Designing a small binder for archaeal translation initiation factor 6

A phenylalanine on one of the target's beta strands lies within reach of both a helix and a strand of the binder. The target is archaeal translation initiation factor 6, and the binder is a 93-residue miniprotein. All structures and outcomes here are computed predictions, untested by experiment.

Target sequence: MANDSAALVHPGLSSRACETVSETLGVNVQKGTIGGLKTVGMAGVATNKGLLVHPRVSEEEIALLEELFELPVDVGTVNLGSPLVGSGVLANSHGYFAGRDTTGPELGRIEDALGFLV

Starting binder: SDFDDSFLLNLINFLADLKDKDDEEKKEKIFNDFLPNLAKSAFVIKKSKIDDKKMKKLLKIVMSDKEADKFLDKFKKDSENIIKSDKFIYIPH

Predicted structure:
């Protein structure tokens, strides 16, 4: 899970792998989980304006994300209640893809969290 | 583009989880759950050139040099086919 400034990566990656990510992408890197899940790329999505993550995210996980990304963290679902928001959303500053089964309320949460509201 | 870098990290995190699985059935299930993101990747590749050197450098965290080359070739081919599946909608801003 990454944007232009930071990345949260799978906690099973070595310190050398984390250095490779940091150097290759020019971002600050931390290991962690989201909702207890090691697959953080499936459990959350980031833009330069905010984060949307798995609804079971813990207070400790939120604190790490807020410190690392310096952005607000919100929770949501995709594809009619799936908590794996990172697998169902791909976003940039110009728009986003969402899974076909994503509902209007879920889309509203995505837009609010990731900074697409006008 | 920020979009390409975020995608590469999400892909690497997915592959790290896949490497932790030792059950071929679980690997196939995880790959199929990632399939919607592959469809989006193919769309991104067509709009913005993905740096193959950067992507290969990240892939080599979780796989061999030869495996990374095969993955990139398969990924580009499968992504073209997956885009036609209509599993995602695009919402411009």
């Amino acid at each position: 899970m990454a944007n232009d400034s930071a990345a949260l990566v799978h906690p099973g990656l070595s310190s050398r792998a984390c250095e490779t990510v940091s150097e290759t992408l020019g971002v600050n890197v931390q290991k962690g989980t989201i909702g207890g899940l090691k697959t953080v790329g499936m459990a959350g999505v980031a833009t330069n304006k905010g984060l949307l993550v798995h609804p079971r995210v813990s207070e400790e996980e939120i604190a790490l994300l807020e410190e690392l990304f310096e952005l607000p963290v919100d929770v949501g679902t995709v594809n009619l209640g799936s908590p794996l928001v990172g697998s169902g959303v791909l976003a940039n500053s110009h728009g986003y893809f969402a899974g076909r089964d994503t509902t209007g309320p879920e889309l509203g949460r995505i837009e609010d969290a990731l900074g697409f509201l006008v | 583009s920020d979009f390409d870098d975020s995608f590469l990290l999400n892909l690497i995190n997915f592959l790290a989880d896949l490497k932790d699985k030792d059950d071929e059935e679980k690997k196939e299930k995880i790959f199929n759950d990632f399939l919607p993101n592959l469809a989006k990747s193919a769309f991104v590749i067509k709009k913005s050139k993905i740096d193959d050197k950067k992507m290969k450098k990240l892939l080599k965290i979780v796989m061999s040099d030869k495996e990374a080359d095969k993955f990139l070739d398969k990924f580009k081919k499968d992504s073209e086919n997956i885009i036609k599946s209509d599993k995602f909608i695009y919402i411009p801003h």

That phenylalanine is target Phe97. The binder's second helix rests against it, while the binder's C-terminal strand pairs with the strand that carries it. The first and third binder helices meet a helical patch around target Val21 and Leu25. Every edit is to the binder, and each variant is compared with the incumbent, the best design so far.

The first variant combines Asp2Asn and Lys40Leu. Asp2 sits near the like charge of target Asp4, and Lys40, in the second helix, touches target Leu90 and Phe97 and hydrogen-bonds to the Val89 backbone. The pair leaves an equally good predicted binder, so the incumbent stays. Asn2 removes the repulsion, while leucine loses the hydrogen bond but keeps both nonpolar contacts, perhaps standing in for lysine's hydrocarbon stem.

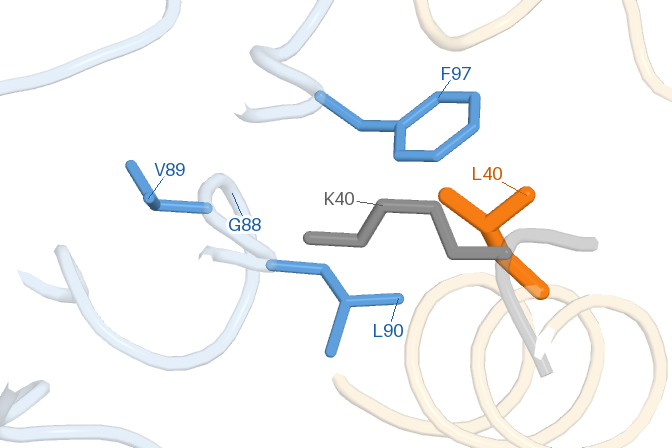
Lys40Leu beside target Val89, Leu90 and Phe97, with the old side chain gray, the new one orange and target residues blue. Only one of the repeated predictions is pictured each time, with dashes for its possible hydrogen bonds; some don't hold up in repeat predictions, and the text doesn't count them.

Next come Asn13His, Lys40Tyr, Lys54Val and Tyr90Gln. Asn13, in the first helix, bonds to the backbone of target Leu8 and His10, and Lys40 is as before. Lys54, in the third helix, touches target Thr24, and Tyr90, on the strand, covers target Gly95 through Phe97. This variant is predicted to bind about as strongly and is set aside. Histidine finds the target's Met1 backbone and Val40, while the other three positions lose contact. Gains and losses may cancel.

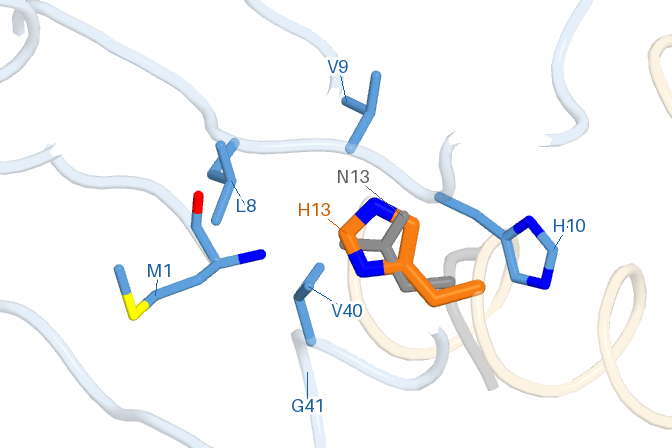
Asn13His with target Met1, Val9, His10 and Val40.

Phe7Ile and Phe14Glu replace first-helix rings that only graze target Leu90 and Met42, respectively. Carrying both, the binder improves in predicted binding and becomes the incumbent. Ile7 settles against target Leu90, Glu14 remains peripheral, and binder Asp17 gains a hydrogen bond to target His10. Shedding two poorly engaged rings may let the helix sit better.

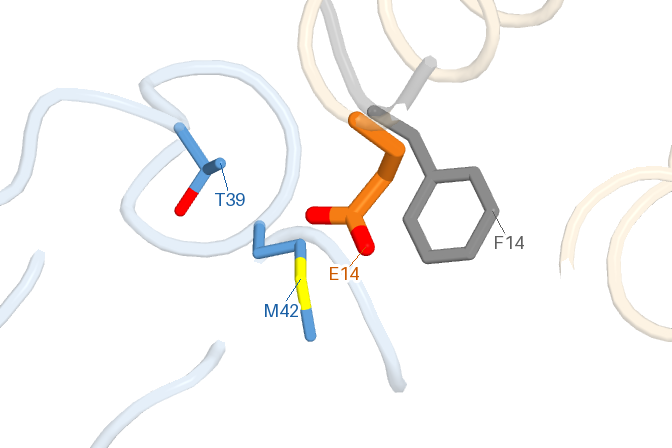
Phe14Glu near target Thr39 and Met42.

Ser6Tyr and Tyr90Leu change a first-helix serine bonded to the backbone of target Ala2 and the tyrosine spanning target Gly95 through Phe97. With both, engagement is expected to be impaired, and the variant is dropped. Tyr6 reaches target Asn3, Asp4 and Leu25, whereas the new leucine touches only Phe97. This comparison cannot separate their effects.

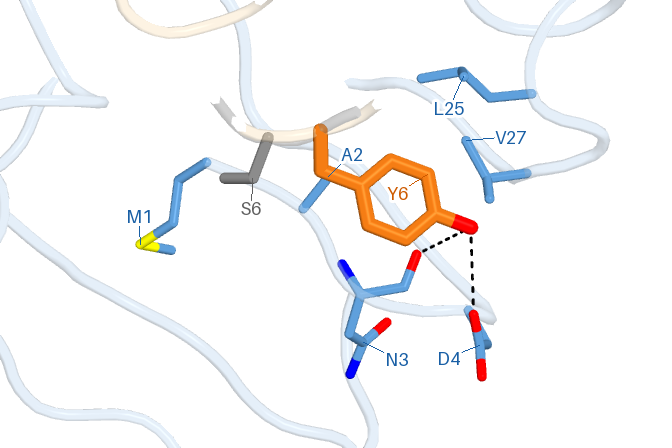
Ser6Tyr among target Ala2, Asn3, Asp4 and Leu25.

Now consider Asp5Leu, Ala16Gln, Asp20Glu and Val44Leu. In the first helix, Asp5 touches target Leu25, Ala16 touches target His10, and Asp20 has no stable partner. Val44, in the second, touches target Phe97. The prediction is improved binding, and all four are carried forward. Leu5 offers target Leu25 a nonpolar neighbor, Gln16 bonds to the target's Gly12 backbone, and Glu20 forms a salt bridge with target Lys38. Leu44 extends across target Leu90 through Asn92. Longer reach and better-matched chemistry plausibly contribute, though no edit can be singled out.

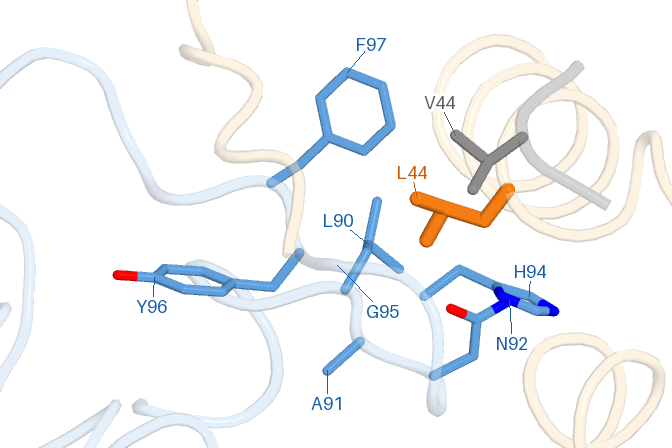
Val44Leu with target Leu90, Ala91, Asn92 and Phe97.

Lys40Tyr returns alongside Phe88Val. Lys40 touches target Leu90 and Phe97, and the strand's Phe88 spreads over target Gly88 and Phe97 through Gly99. These edits leave a weaker predicted binder and are discarded. Tyr40 only brushes target Leu90, and Val88 retains just Phe97. Glycines leave room for a broad ring, and since Tyr40 appeared in a neutral variant, losing that ring is the likelier cause.

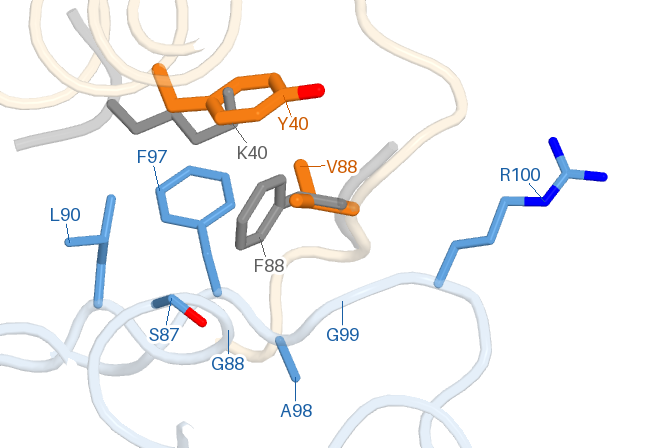
Phe88Val and Lys40Tyr with target Gly88, Leu90, Phe97 and Gly99.

Ile12Ala and Leu58Phe alter a first-helix contact with target Leu13 and a third-helix contact with target Val21 and Thr24. The variant is predicted to bind less strongly, so the incumbent stands. Ala12 loses its partner, while Phe58 reaches target Leu25 as binder Leu9 loses it. Either the shortened side chain or crowding by the ring could be responsible.

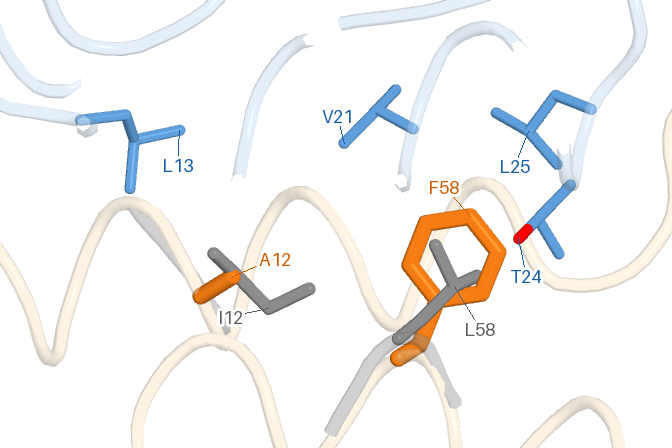
Leu58Phe and Ile12Ala with target Leu13, Val21, Thr24 and Leu25.

Asn13Lys, Glu20Asp, Phe43Ile and His93Ala come together. Asn13 bonds to the target's His10 backbone, Glu20 pairs with target Lys38, Phe43 touches target Phe97, and terminal His93 bonds to target His94 and Phe116. Carrying these edits, the binder is severely impaired in predicted binding and is rejected. It cannot be placed reliably on the target, so its new contacts are unknown. Disturbing several anchors at once may be too much.

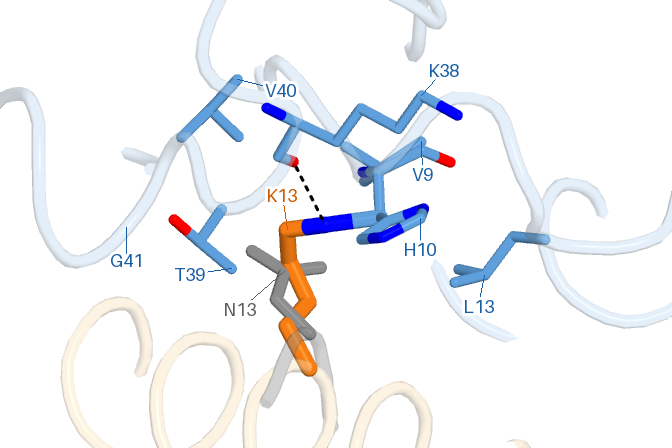
Asn13Lys near target Val9, His10 and Lys38.

Ser6Tyr is then tried alone, with Ser6 now simply touching target Ala2. If the binder takes it on, engagement is expected to be enhanced, and this becomes the incumbent. The ring covers target Ala2 through Asp4 and Leu25, and the residue hydrogen-bonds to Asp4. Tyrosine seems suited to this mixed surface because it offers both bulk and a polar tip.

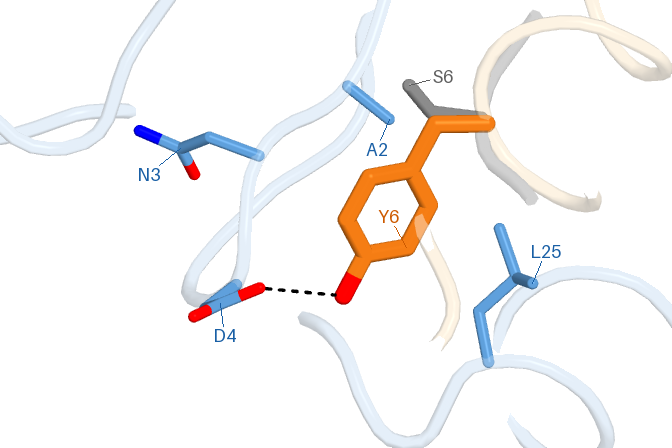
Ser6Tyr with target Ala2, Asn3, Asp4 and Leu25.

Tyr90Leu is also tried alone, replacing a ring that touches target Tyr96 and Phe97. Predicted binding weakens, and tyrosine stays. Leucine keeps only Phe97, and this edit probably explains the earlier setback with Ser6Tyr. Lost aromatic coverage is a tentative reason, since glutamine here also lost contact yet was tolerated among other edits.

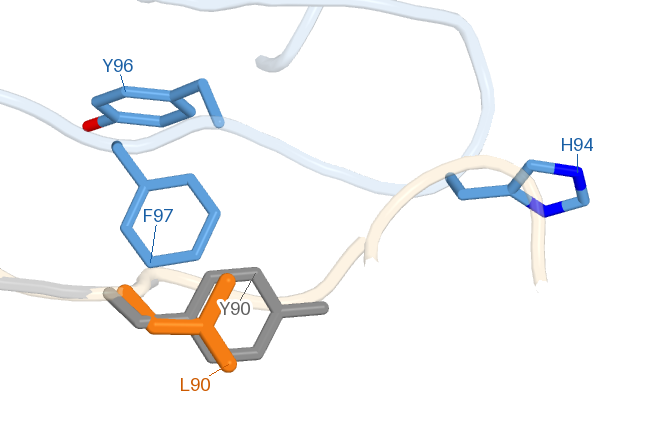
Tyr90Leu with target His94, Tyr96 and Phe97.

Ile45Ala trims a second-helix residue that just skims target Asn92. It leaves an equally good predicted binder and is not kept. Alanine makes the same faint contact, suggesting that bulk here adds little.

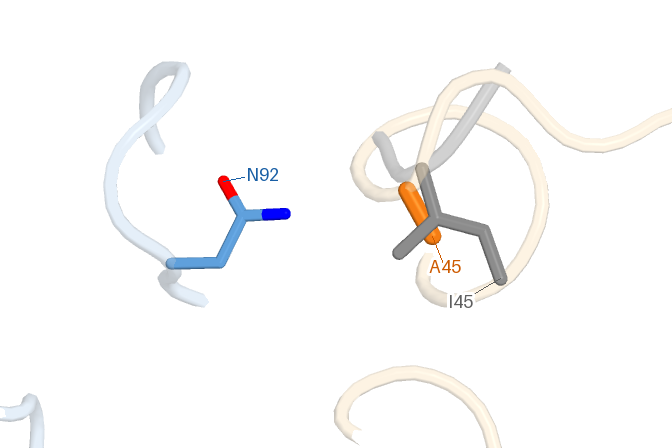
Ile45Ala beside target Asn92.

Lys40Leu is paired with Lys76Leu. Lys40 still meets target Leu90 and Phe97, while Lys76, in the fourth helix, has no lasting target contact. The variant is predicted to bind about as strongly, and the incumbent remains. Leu40 keeps both partners and Leu76 finds none, again suggesting that position 40 does not need a charge.

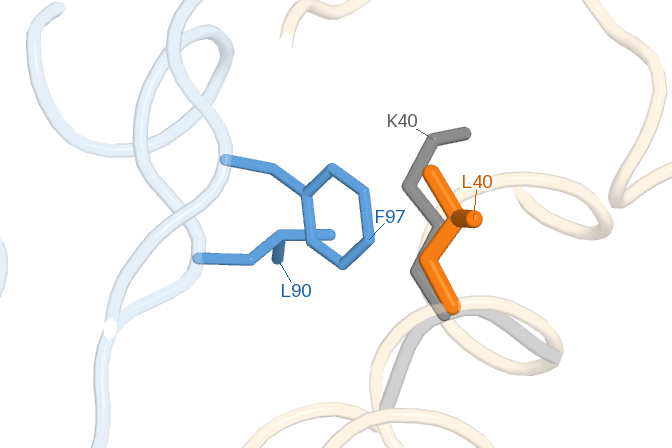
Lys40Leu with target Leu90 and Phe97.

Asp86Glu lengthens a loop residue whose backbone bonds to target Arg100. Carrying it, the binder is impaired in predicted binding, so aspartate stays. Glutamate keeps the same bond, and the contacts do not explain the loss.

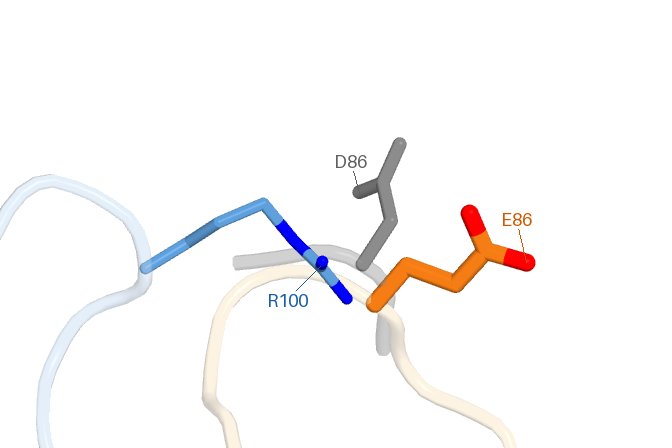
Asp86Glu beside target Arg100.

Leu5Phe and Ile89Leu change the partner of target Leu25 and a strand residue touching target Ala98 and Arg100. With both, engagement is expected to be greatly impaired, and neither is kept. Phe5 finds no stable contact, and Leu89 keeps its backbone bond to target Ala98 but no longer nestles against it. The ring may fit poorly, and leucine favors strands less than beta-branched isoleucine does.

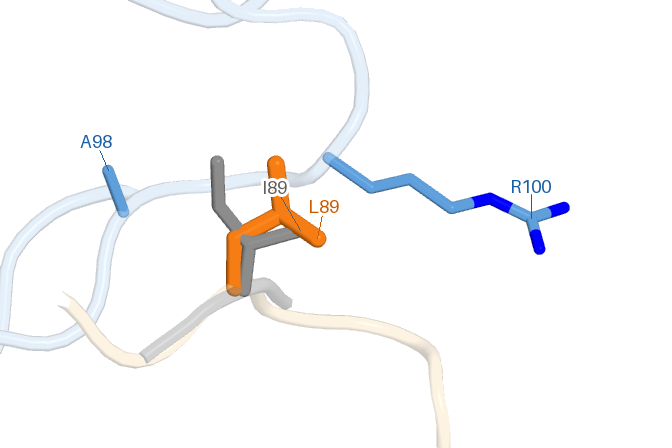
Ile89Leu with target Ala98 and Arg100.

Asp4Val and Ser41Ala alter residues in the first and second helices, neither with a persistent target contact. The prediction is improved binding, and both join the incumbent. Val4 stays clear of the target, and Ala41 only grazes target Leu90. These contacts explain little, though alanine may steady its helix.

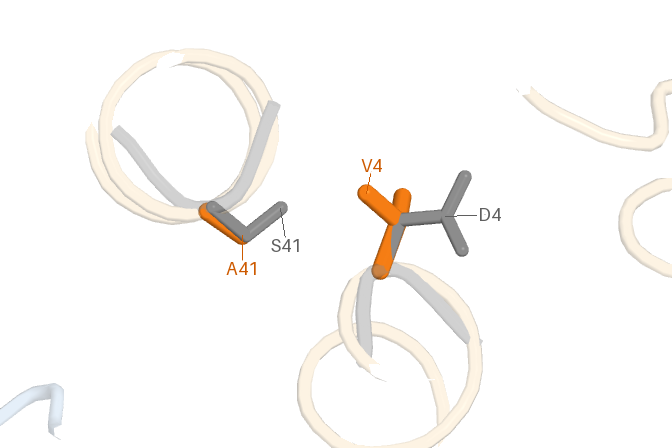
Ser41Ala and Asp4Val, with no target residue close enough to be drawn.

Phe3Asn and Lys87Asp replace a first-helix ring lying on target Ala91 and Asn92 and a loop residue paired through its backbone with target Arg100. They leave a much weaker predicted binder and are discarded. Asn3 loses touch with the target, while Asp87 keeps the backbone bond. The missing ring is the more visible explanation, although the charge reversal may also matter.

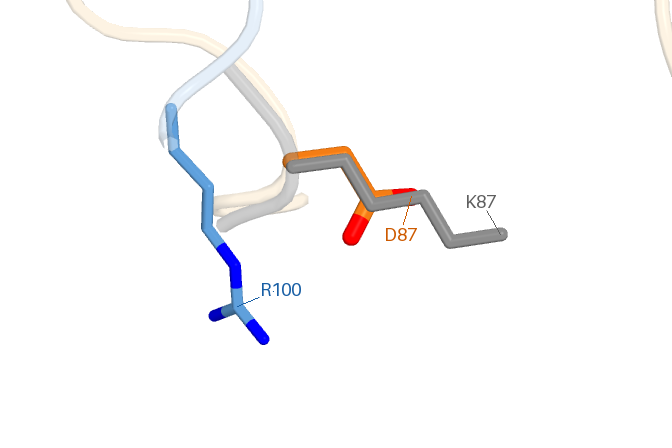
Lys87Asp beside target Arg100.

The best design overall carries Asp4Val, Asp5Leu, Ser6Tyr, Phe7Ile, Phe14Glu, Ala16Gln, Asp20Glu, Ser41Ala and Val44Leu. It has a confidently modelled interface and is predicted to bind far better than the start.

Final binder: SDFVLYILLNLINELQDLKEKDDEEKKEKIFNDFLPNLAKAAFLIKKSKIDDKKMKKLLKIVMSDKEADKFLDKFKKDSENIIKSDKFIYIPH

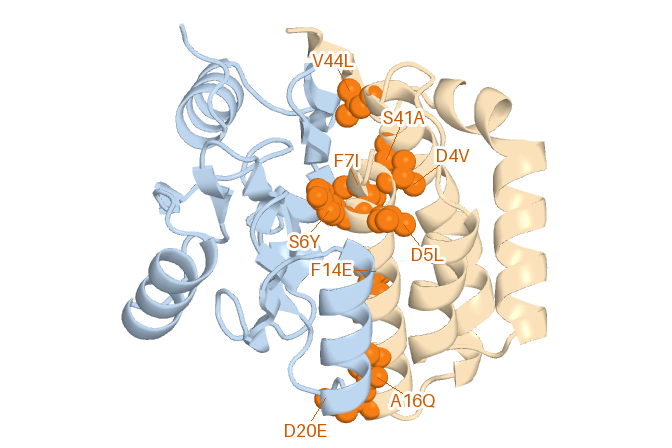
The final complex, with the target pale blue, the binder pale orange and side chains that differ from the start shown as orange spheres.

For this target, the predictions favor a binder strand paired along target His94 through Arg100, with rings at binder positions 88 and 90 and isoleucine at 89. They favor nonpolar cover for target Leu90 through Asn92 and Phe97, supplied by binder Phe3, Ile7, Phe43 and Leu44. Near target Leu25, they favor leucine at binder position 5 and tyrosine at 6, which also bonds to target Asp4. Polar support comes from binder Asn13, Gln16 and Asp17 around target His10 and Gly12, and from Glu20 at target Lys38. Binder positions 40 and 45 look forgiving. The predictions discourage shrinking well-seated rings, lengthening binder Asp86 and, less certainly, putting phenylalanine at binder positions 5 or 58. Ser6Tyr, Tyr90Leu and Asp86Glu give the firmest lessons, because each shifts the prediction on its own.